# Substitutions in a minibinder against a SnoaL-like protein

The target was a bacterial SnoaL-like domain-containing protein.

Target sequence: MYTPDEVRSLVTRYIDMMCNNDIDGIMELYAEGAVSEDPVGGPAHEGKDAIRAFYAAVTPALHVELKGPVCVAANSCAFLLLARHNFEDHSSYLDATDVFTFNDEGKITHMQAFWNMADVREQP

Starting binder sequence: GFYVELTREEGEELLALDDVEFLREQEVDPTMRVYFFRRGDDRIVEVVETDEDGNEEPVLFLVFPPPR

All structures and binding effects described here were predicted by computation, and none was measured.

Round 1. Tyrosine in place of the binder's Glu5 gave a predicted gain over the starting design and became the baseline. This loop glutamate had touched the target's Pro43 and hydrogen-bonded to His45. Tyrosine kept those interactions, rested against Asp38 and His45, and added a hydrogen bond to the Asp38 backbone. A ring that offers both packing surface and a hydroxyl probably suited this partly polar patch.

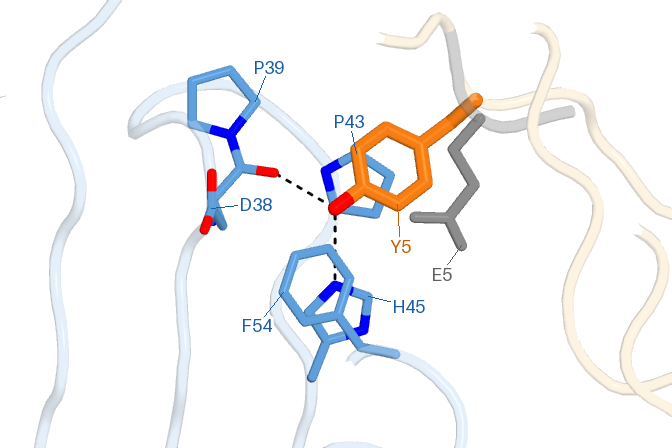
Tyrosine (orange) in place of Glu5 (gray), with target Asp38, Pro43 and His45 in blue. Only one of the repeated predictions is pictured each time, with dashes for its possible hydrogen bonds; the discussion ignores those that don't recur across predictions.

Round 2. Leucine in place of Val28, glutamate in place of Arg43 and leucine in place of Arg68 left predicted binding about unchanged, so the baseline stood. On the binder's first strand, Leu28 settled against target Ile23, Arg52 and Ala56, which valine had only grazed. On the third, Glu43 traded contact with target Phe87 and salt bridges to Glu88 and Asp89 for a hydrogen bond to His85. The terminal Leu68 found no lasting partner. Gains and losses may have cancelled.

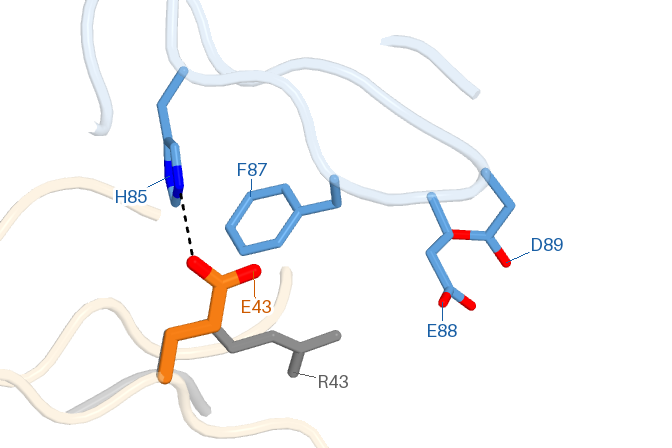
Glutamate in place of Arg43, with target His85, Phe87, Glu88 and Asp89.

Round 3. Methionine in place of Phe2, with phenylalanine in place of Tyr3, came out ahead in the prediction, and both loop substitutions were kept. Met2 retained only target Leu94 and Val120 from a broader set of contacts. Phe3 stayed against target Asp38, Phe54, Val58 and Trp115 but gave up hydrogen bonding to Asp38. These mostly nonpolar surroundings may suit a plain ring, though the contacts alone did not explain the gain.

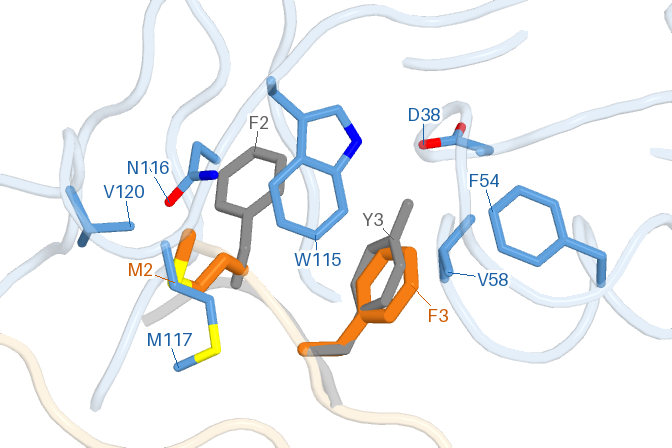
Methionine in place of Phe2 and phenylalanine in place of Tyr3, with target Phe54, Trp115 and Val120.

Round 4. Phenylalanine in place of Gly1 made little predicted difference and was not adopted. Where the terminal glycine had held no stable contact, the ring reached target Leu62, Val64, Leu81, Ala83, Leu94, Ala96 and Trp115, while the binder's Phe3 left Asp38. Why so much new hydrophobic contact brought no benefit was unclear.

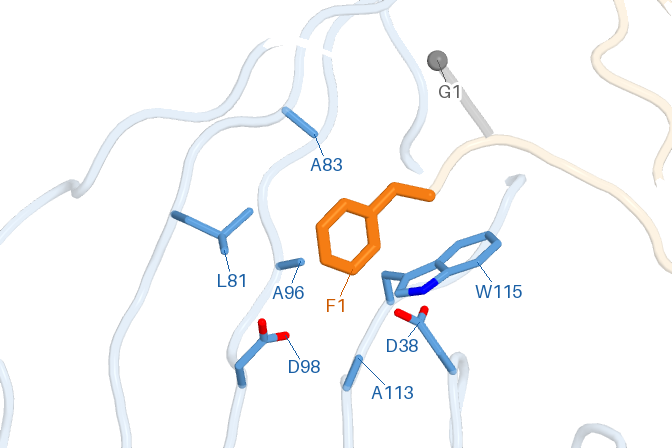
Phenylalanine in place of Gly1, old binder overlaid on the new pose, with target Leu81, Ala83 and Trp115.

Round 5. Leucine in place of Phe3 and lysine in place of Tyr5 produced a predicted loss and were dropped. Of the target residues around Phe3, leucine kept only Trp115. Lys5 remained on target Pro43 and His45 but hydrogen-bonded to the Ala44 backbone instead of Asp38 and His45. The binder shifted, and its Met2 left target Leu94 and Val120, suggesting that one or both rings had steadied the loop.

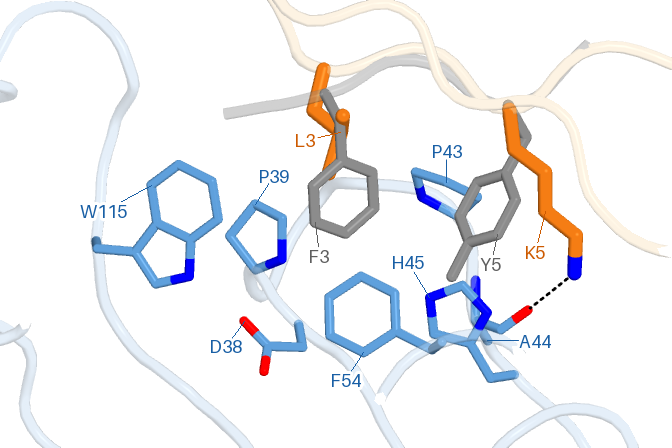
Leucine in place of Phe3 and lysine in place of Tyr5, old binder overlaid on the new pose, with target Asp38, His45 and Trp115.

Round 6. Phenylalanine in place of Leu60 caused a large predicted loss and was rejected. The leucine, on the fourth strand, had rested against target Phe54. The variant could not be placed reliably on the target, so its contacts were unknown. A rigid ring may have fitted this spot poorly.

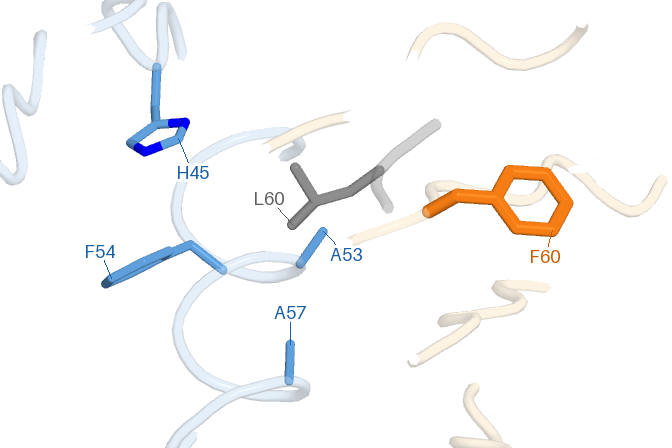
Phenylalanine in place of Leu60, with target His45, Ala53, Phe54 and Ala57.

Round 7. Phenylalanine in place of Gly1, glutamate in place of Tyr5 and tyrosine in place of Arg43 came out about level in the prediction, leaving the baseline as it was. Phe1 again reached the target's hydrophobic cluster around Leu81. Glu5 lacked tyrosine's bond to the target's Asp38 backbone, and Tyr43 touched Phe87 without arginine's salt bridge to Glu88. Since round 1 favored Tyr5, the other substitutions may have offset its removal.

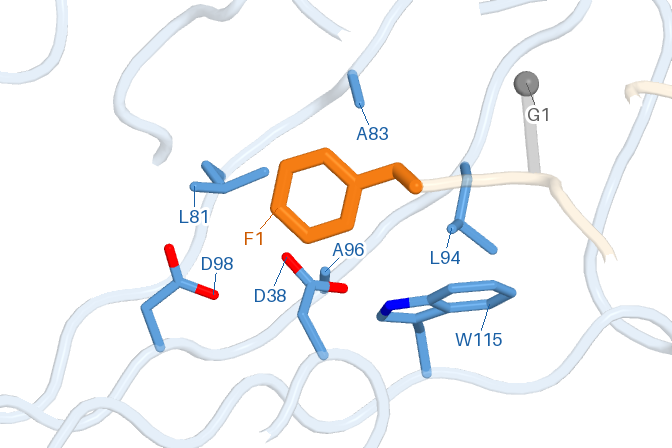
Phenylalanine in place of Gly1, old binder overlaid on the new pose, with target Leu81, Leu94 and Trp115.

Round 8. With leucine in place of Phe64 and alanine in place of Pro66, predicted binding was essentially unchanged, and neither was retained. Leu64, on the fourth strand, kept target His85 but lost Val58. In the following loop, Ala66 lay against target Phe87, which proline had only brushed, perhaps compensating.

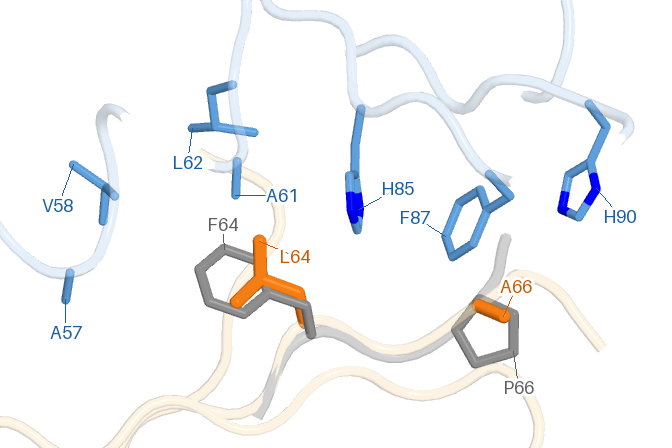
Leucine in place of Phe64 and alanine in place of Pro66, with target Val58, His85 and Phe87.

Round 9. Isoleucine in place of Gly1 and arginine in place of Met2 were expected to hurt greatly and were discarded. Ile1 gained contact with target Val58 and Leu62, while Arg2 kept Val120 and exchanged Leu94 for Met117. Placing a charge among nonpolar side chains was a plausible cost, but neither substitution was tested alone.

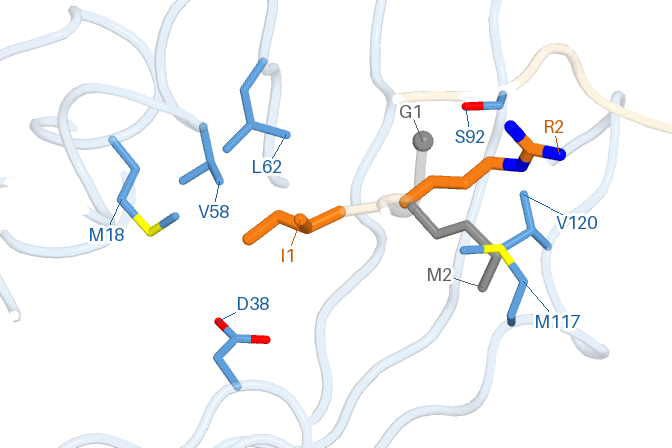
Isoleucine in place of Gly1 and arginine in place of Met2, with target Val58, Leu62, Met117 and Val120.

Round 10. Asparagine in place of Arg43, isoleucine in place of Val47 and leucine in place of Phe64 came out behind in the prediction, and the baseline held. Asn43 lost target Phe87 and Glu88, and Ile47, on the same strand, kept Ala53 but lost Ala57. Leu64 left target Val58 and His85 and merely skimmed Ala61. The binder moved, breaking the salt bridge from its Asp29 to target Arg52, so the cost probably extended across the sheet.

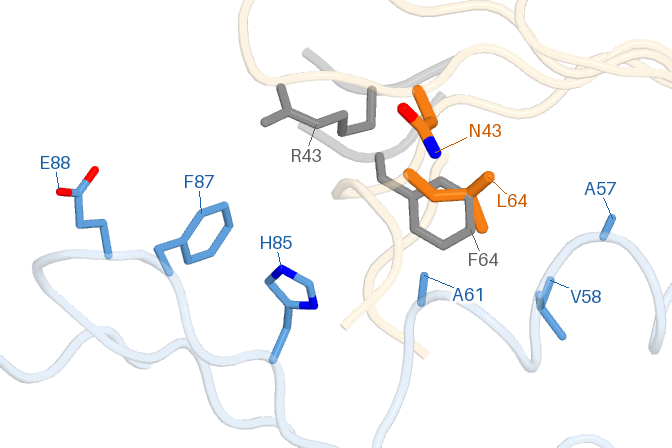
Leucine in place of Phe64 and asparagine in place of Arg43, with target Val58, His85, Phe87 and Glu88.

Round 11. Phenylalanine in place of Gly1, tyrosine in place of Arg43 and isoleucine in place of Pro66 improved predicted binding and formed the new baseline. Phe1 made its contacts from round 4 and also reached target Asp38 and Ala113. Tyr43 gave up the salt bridge to target Glu88 but stayed on Phe87, where the binder's Ile66, Leu23 and Arg38 joined it. Because Phe1 alone had been neutral, enclosing Phe87 may have contributed, but the gain belonged to the combination.

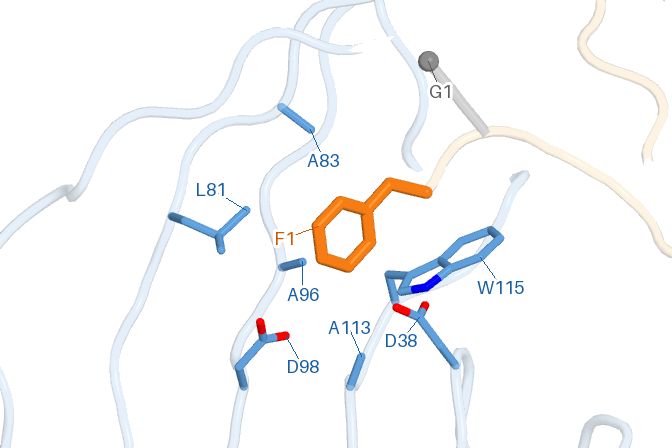
Phenylalanine in place of Gly1, old binder overlaid on the new pose, with target Asp38, Leu81, Ala113 and Trp115.

Round 12. Phenylalanine in place of Tyr5, methionine in place of Phe36 and histidine in place of Tyr43 sharply reduced predicted binding and were not kept. Lacking a hydroxyl, Phe5 lost the hydrogen bonds to target Asp38 and His45. Met36, on the second strand, let go of target Pro60, while His43 still touched Phe87. Either the missing bonds or the lost stacking on proline could have mattered.

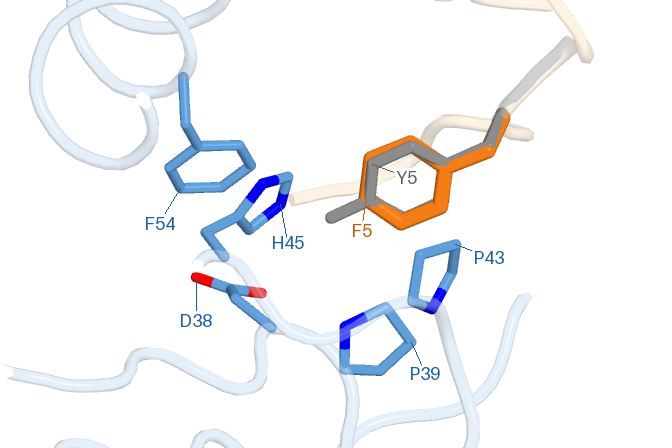
Phenylalanine in place of Tyr5, with target Asp38, Pro43 and His45.

Round 13. Arginine in place of Leu60 and glycine in place of Arg68 brought a large predicted loss, so the baseline remained. Arg60 lay against target His45 instead of Phe54, and the backbone of binder residue 68 switched its hydrogen bond from target His90 to Glu122. Together with round 6, this suggested that leucine's fit against Phe54 was important, although the glycine may have shared the blame.

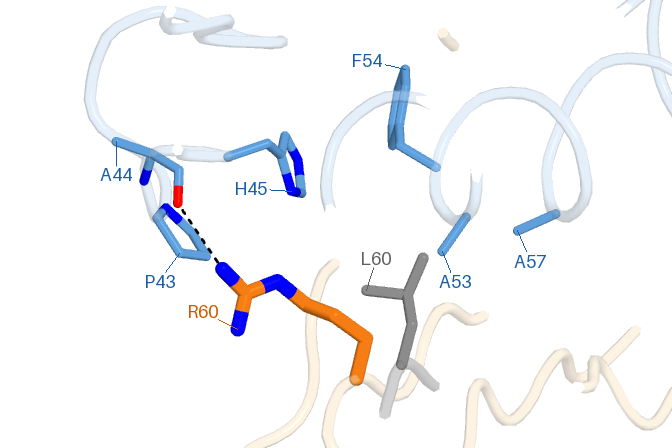
Arginine in place of Leu60, with target His45, Ala53 and Phe54.

Round 14. Histidine in place of Gln26, with glutamine in place of Arg38, was expected to hurt and was set aside. On the first strand, His26 lost glutamine's faint contact with target Asn21 and Pro60. On the second, Gln38 stayed against target Phe87 but offered Glu88 a neutral hydrogen bond instead of a salt bridge. Losing that charge pairing was a likely cost, though the binder's Pro67 also slipped off target His85, Phe87 and Ser91.

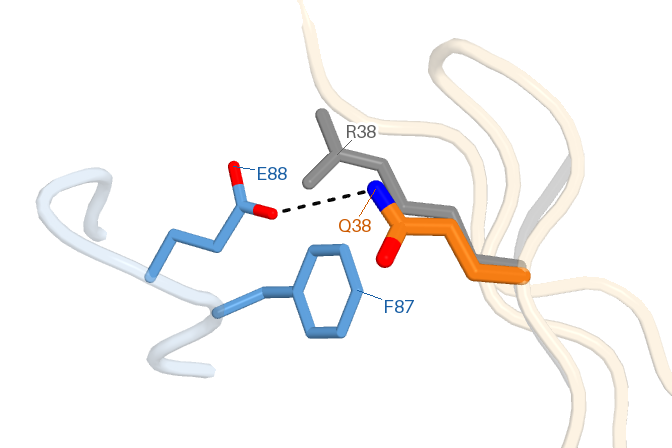
Glutamine in place of Arg38, with target Phe87 and Glu88.

Round 15. Glycine in place of Phe1, tyrosine in place of Phe3 and glutamate in place of Tyr5 came out far behind in the prediction, so these starting residues were not restored. Gly1 all but vacated the target's hydrophobic cluster. Tyr3 bonded to the target's Asp38 backbone but lost Val58, and Glu5 lost its hold on Asp38. The three baseline rings appeared to matter as a group, though their shares could not be separated.

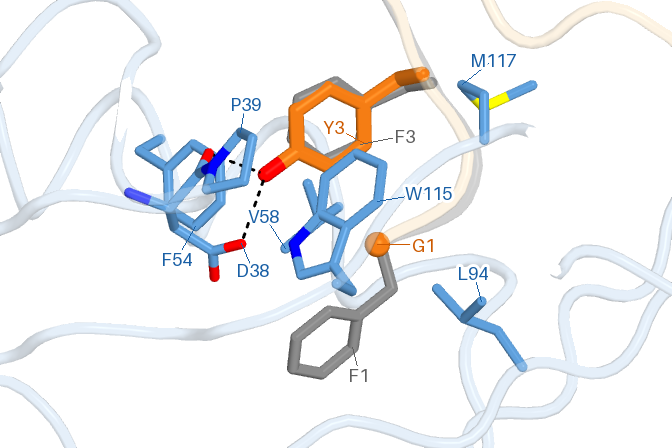
Glycine in place of Phe1 and tyrosine in place of Phe3, with target Asp38, Val58, Leu94 and Trp115.

Round 16. Valine in place of Phe64 reduced predicted binding and was rejected. The ring had spanned target Val58, Ala61, Leu62 and His85, whereas valine reached only His85. Valine was probably too short to bridge this surface.

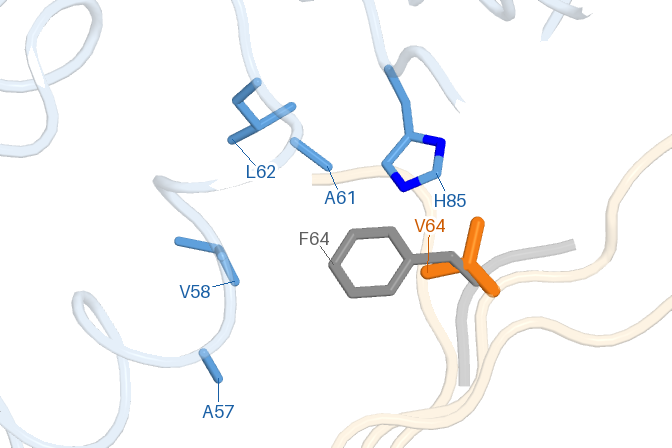
Valine in place of Phe64, with target Val58, Ala61, Leu62 and His85.

Round 17. Leucine in place of Val45 and glutamine in place of Pro65 led to a large predicted loss and were not carried forward. Leu45, on the third strand, kept target Ala57 and added Phe87, but Gln65, on the fourth, lost Met117. The binder's Phe1 also withdrew from target Val64, Leu81 and Ala96. Extra bulk or the loss of proline's rigidity may have disturbed the wider fit.

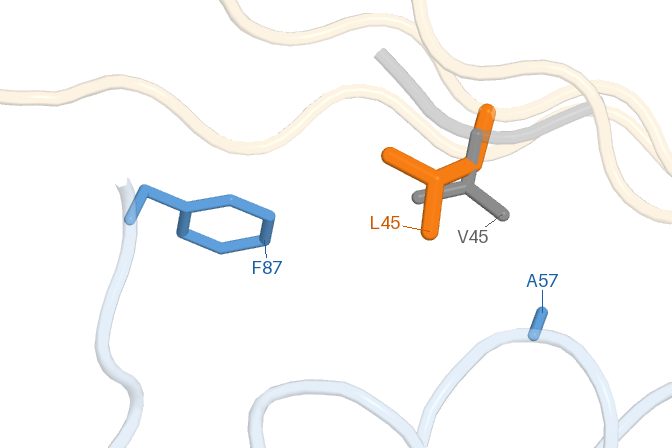
Leucine in place of Val45, with target Ala57 and Phe87.

The best design overall was the baseline from round 11, carrying Phe1, Met2, Phe3, Tyr5, Tyr43 and Ile66. It came out far ahead of the start in the prediction, with a confidently modelled interface.

Final binder sequence: FMFVYLTREEGEELLALDDVEFLREQEVDPTMRVYFFRRGDDYIVEVVETDEDGNEEPVLFLVFPIPR

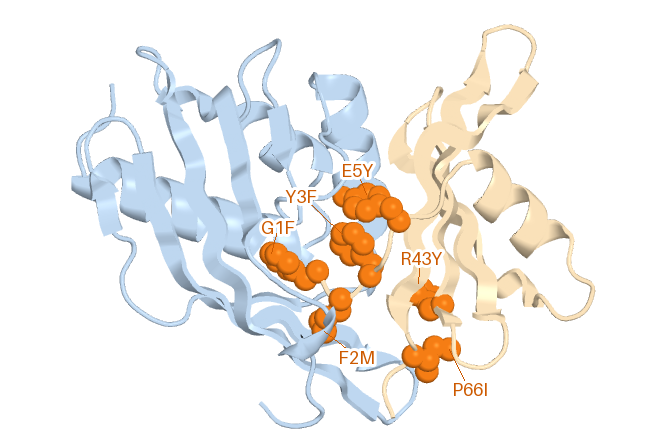
The whole final complex, with the target pale blue, the binder pale orange and side chains that differ from the start as orange spheres.

The predictions favored a largely hydrophobic N-terminal loop on the binder: Phe1 in the target's cluster around Leu81 and Trp115, Met2 against Leu94 and Val120, and Phe3 against Phe54 and Val58. Phe1 featured in a gain only alongside Tyr43 and Ile66, which gathered around target Phe87. The clearest single preference was tyrosine at binder position 5, combining a ring with hydrogen bonds to target Asp38 and His45.

Along the binder's sheet, the predictions favored keeping Leu60 against target Phe54 and a large ring at position 64 across Val58 and His85. Less direct evidence supported Phe36 on target Pro60, Pro65 on target Met117, compact valines at binder positions 45 and 47, and salt bridges from Asp29 and Arg38 to target Arg52 and Glu88, respectively. The predictions disfavored phenylalanine at binder position 60 and valine at 64, along with combinations that put arginine at 2 or 60, removed the rings at 3 and 5, or stripped the hydroxyl from Tyr5.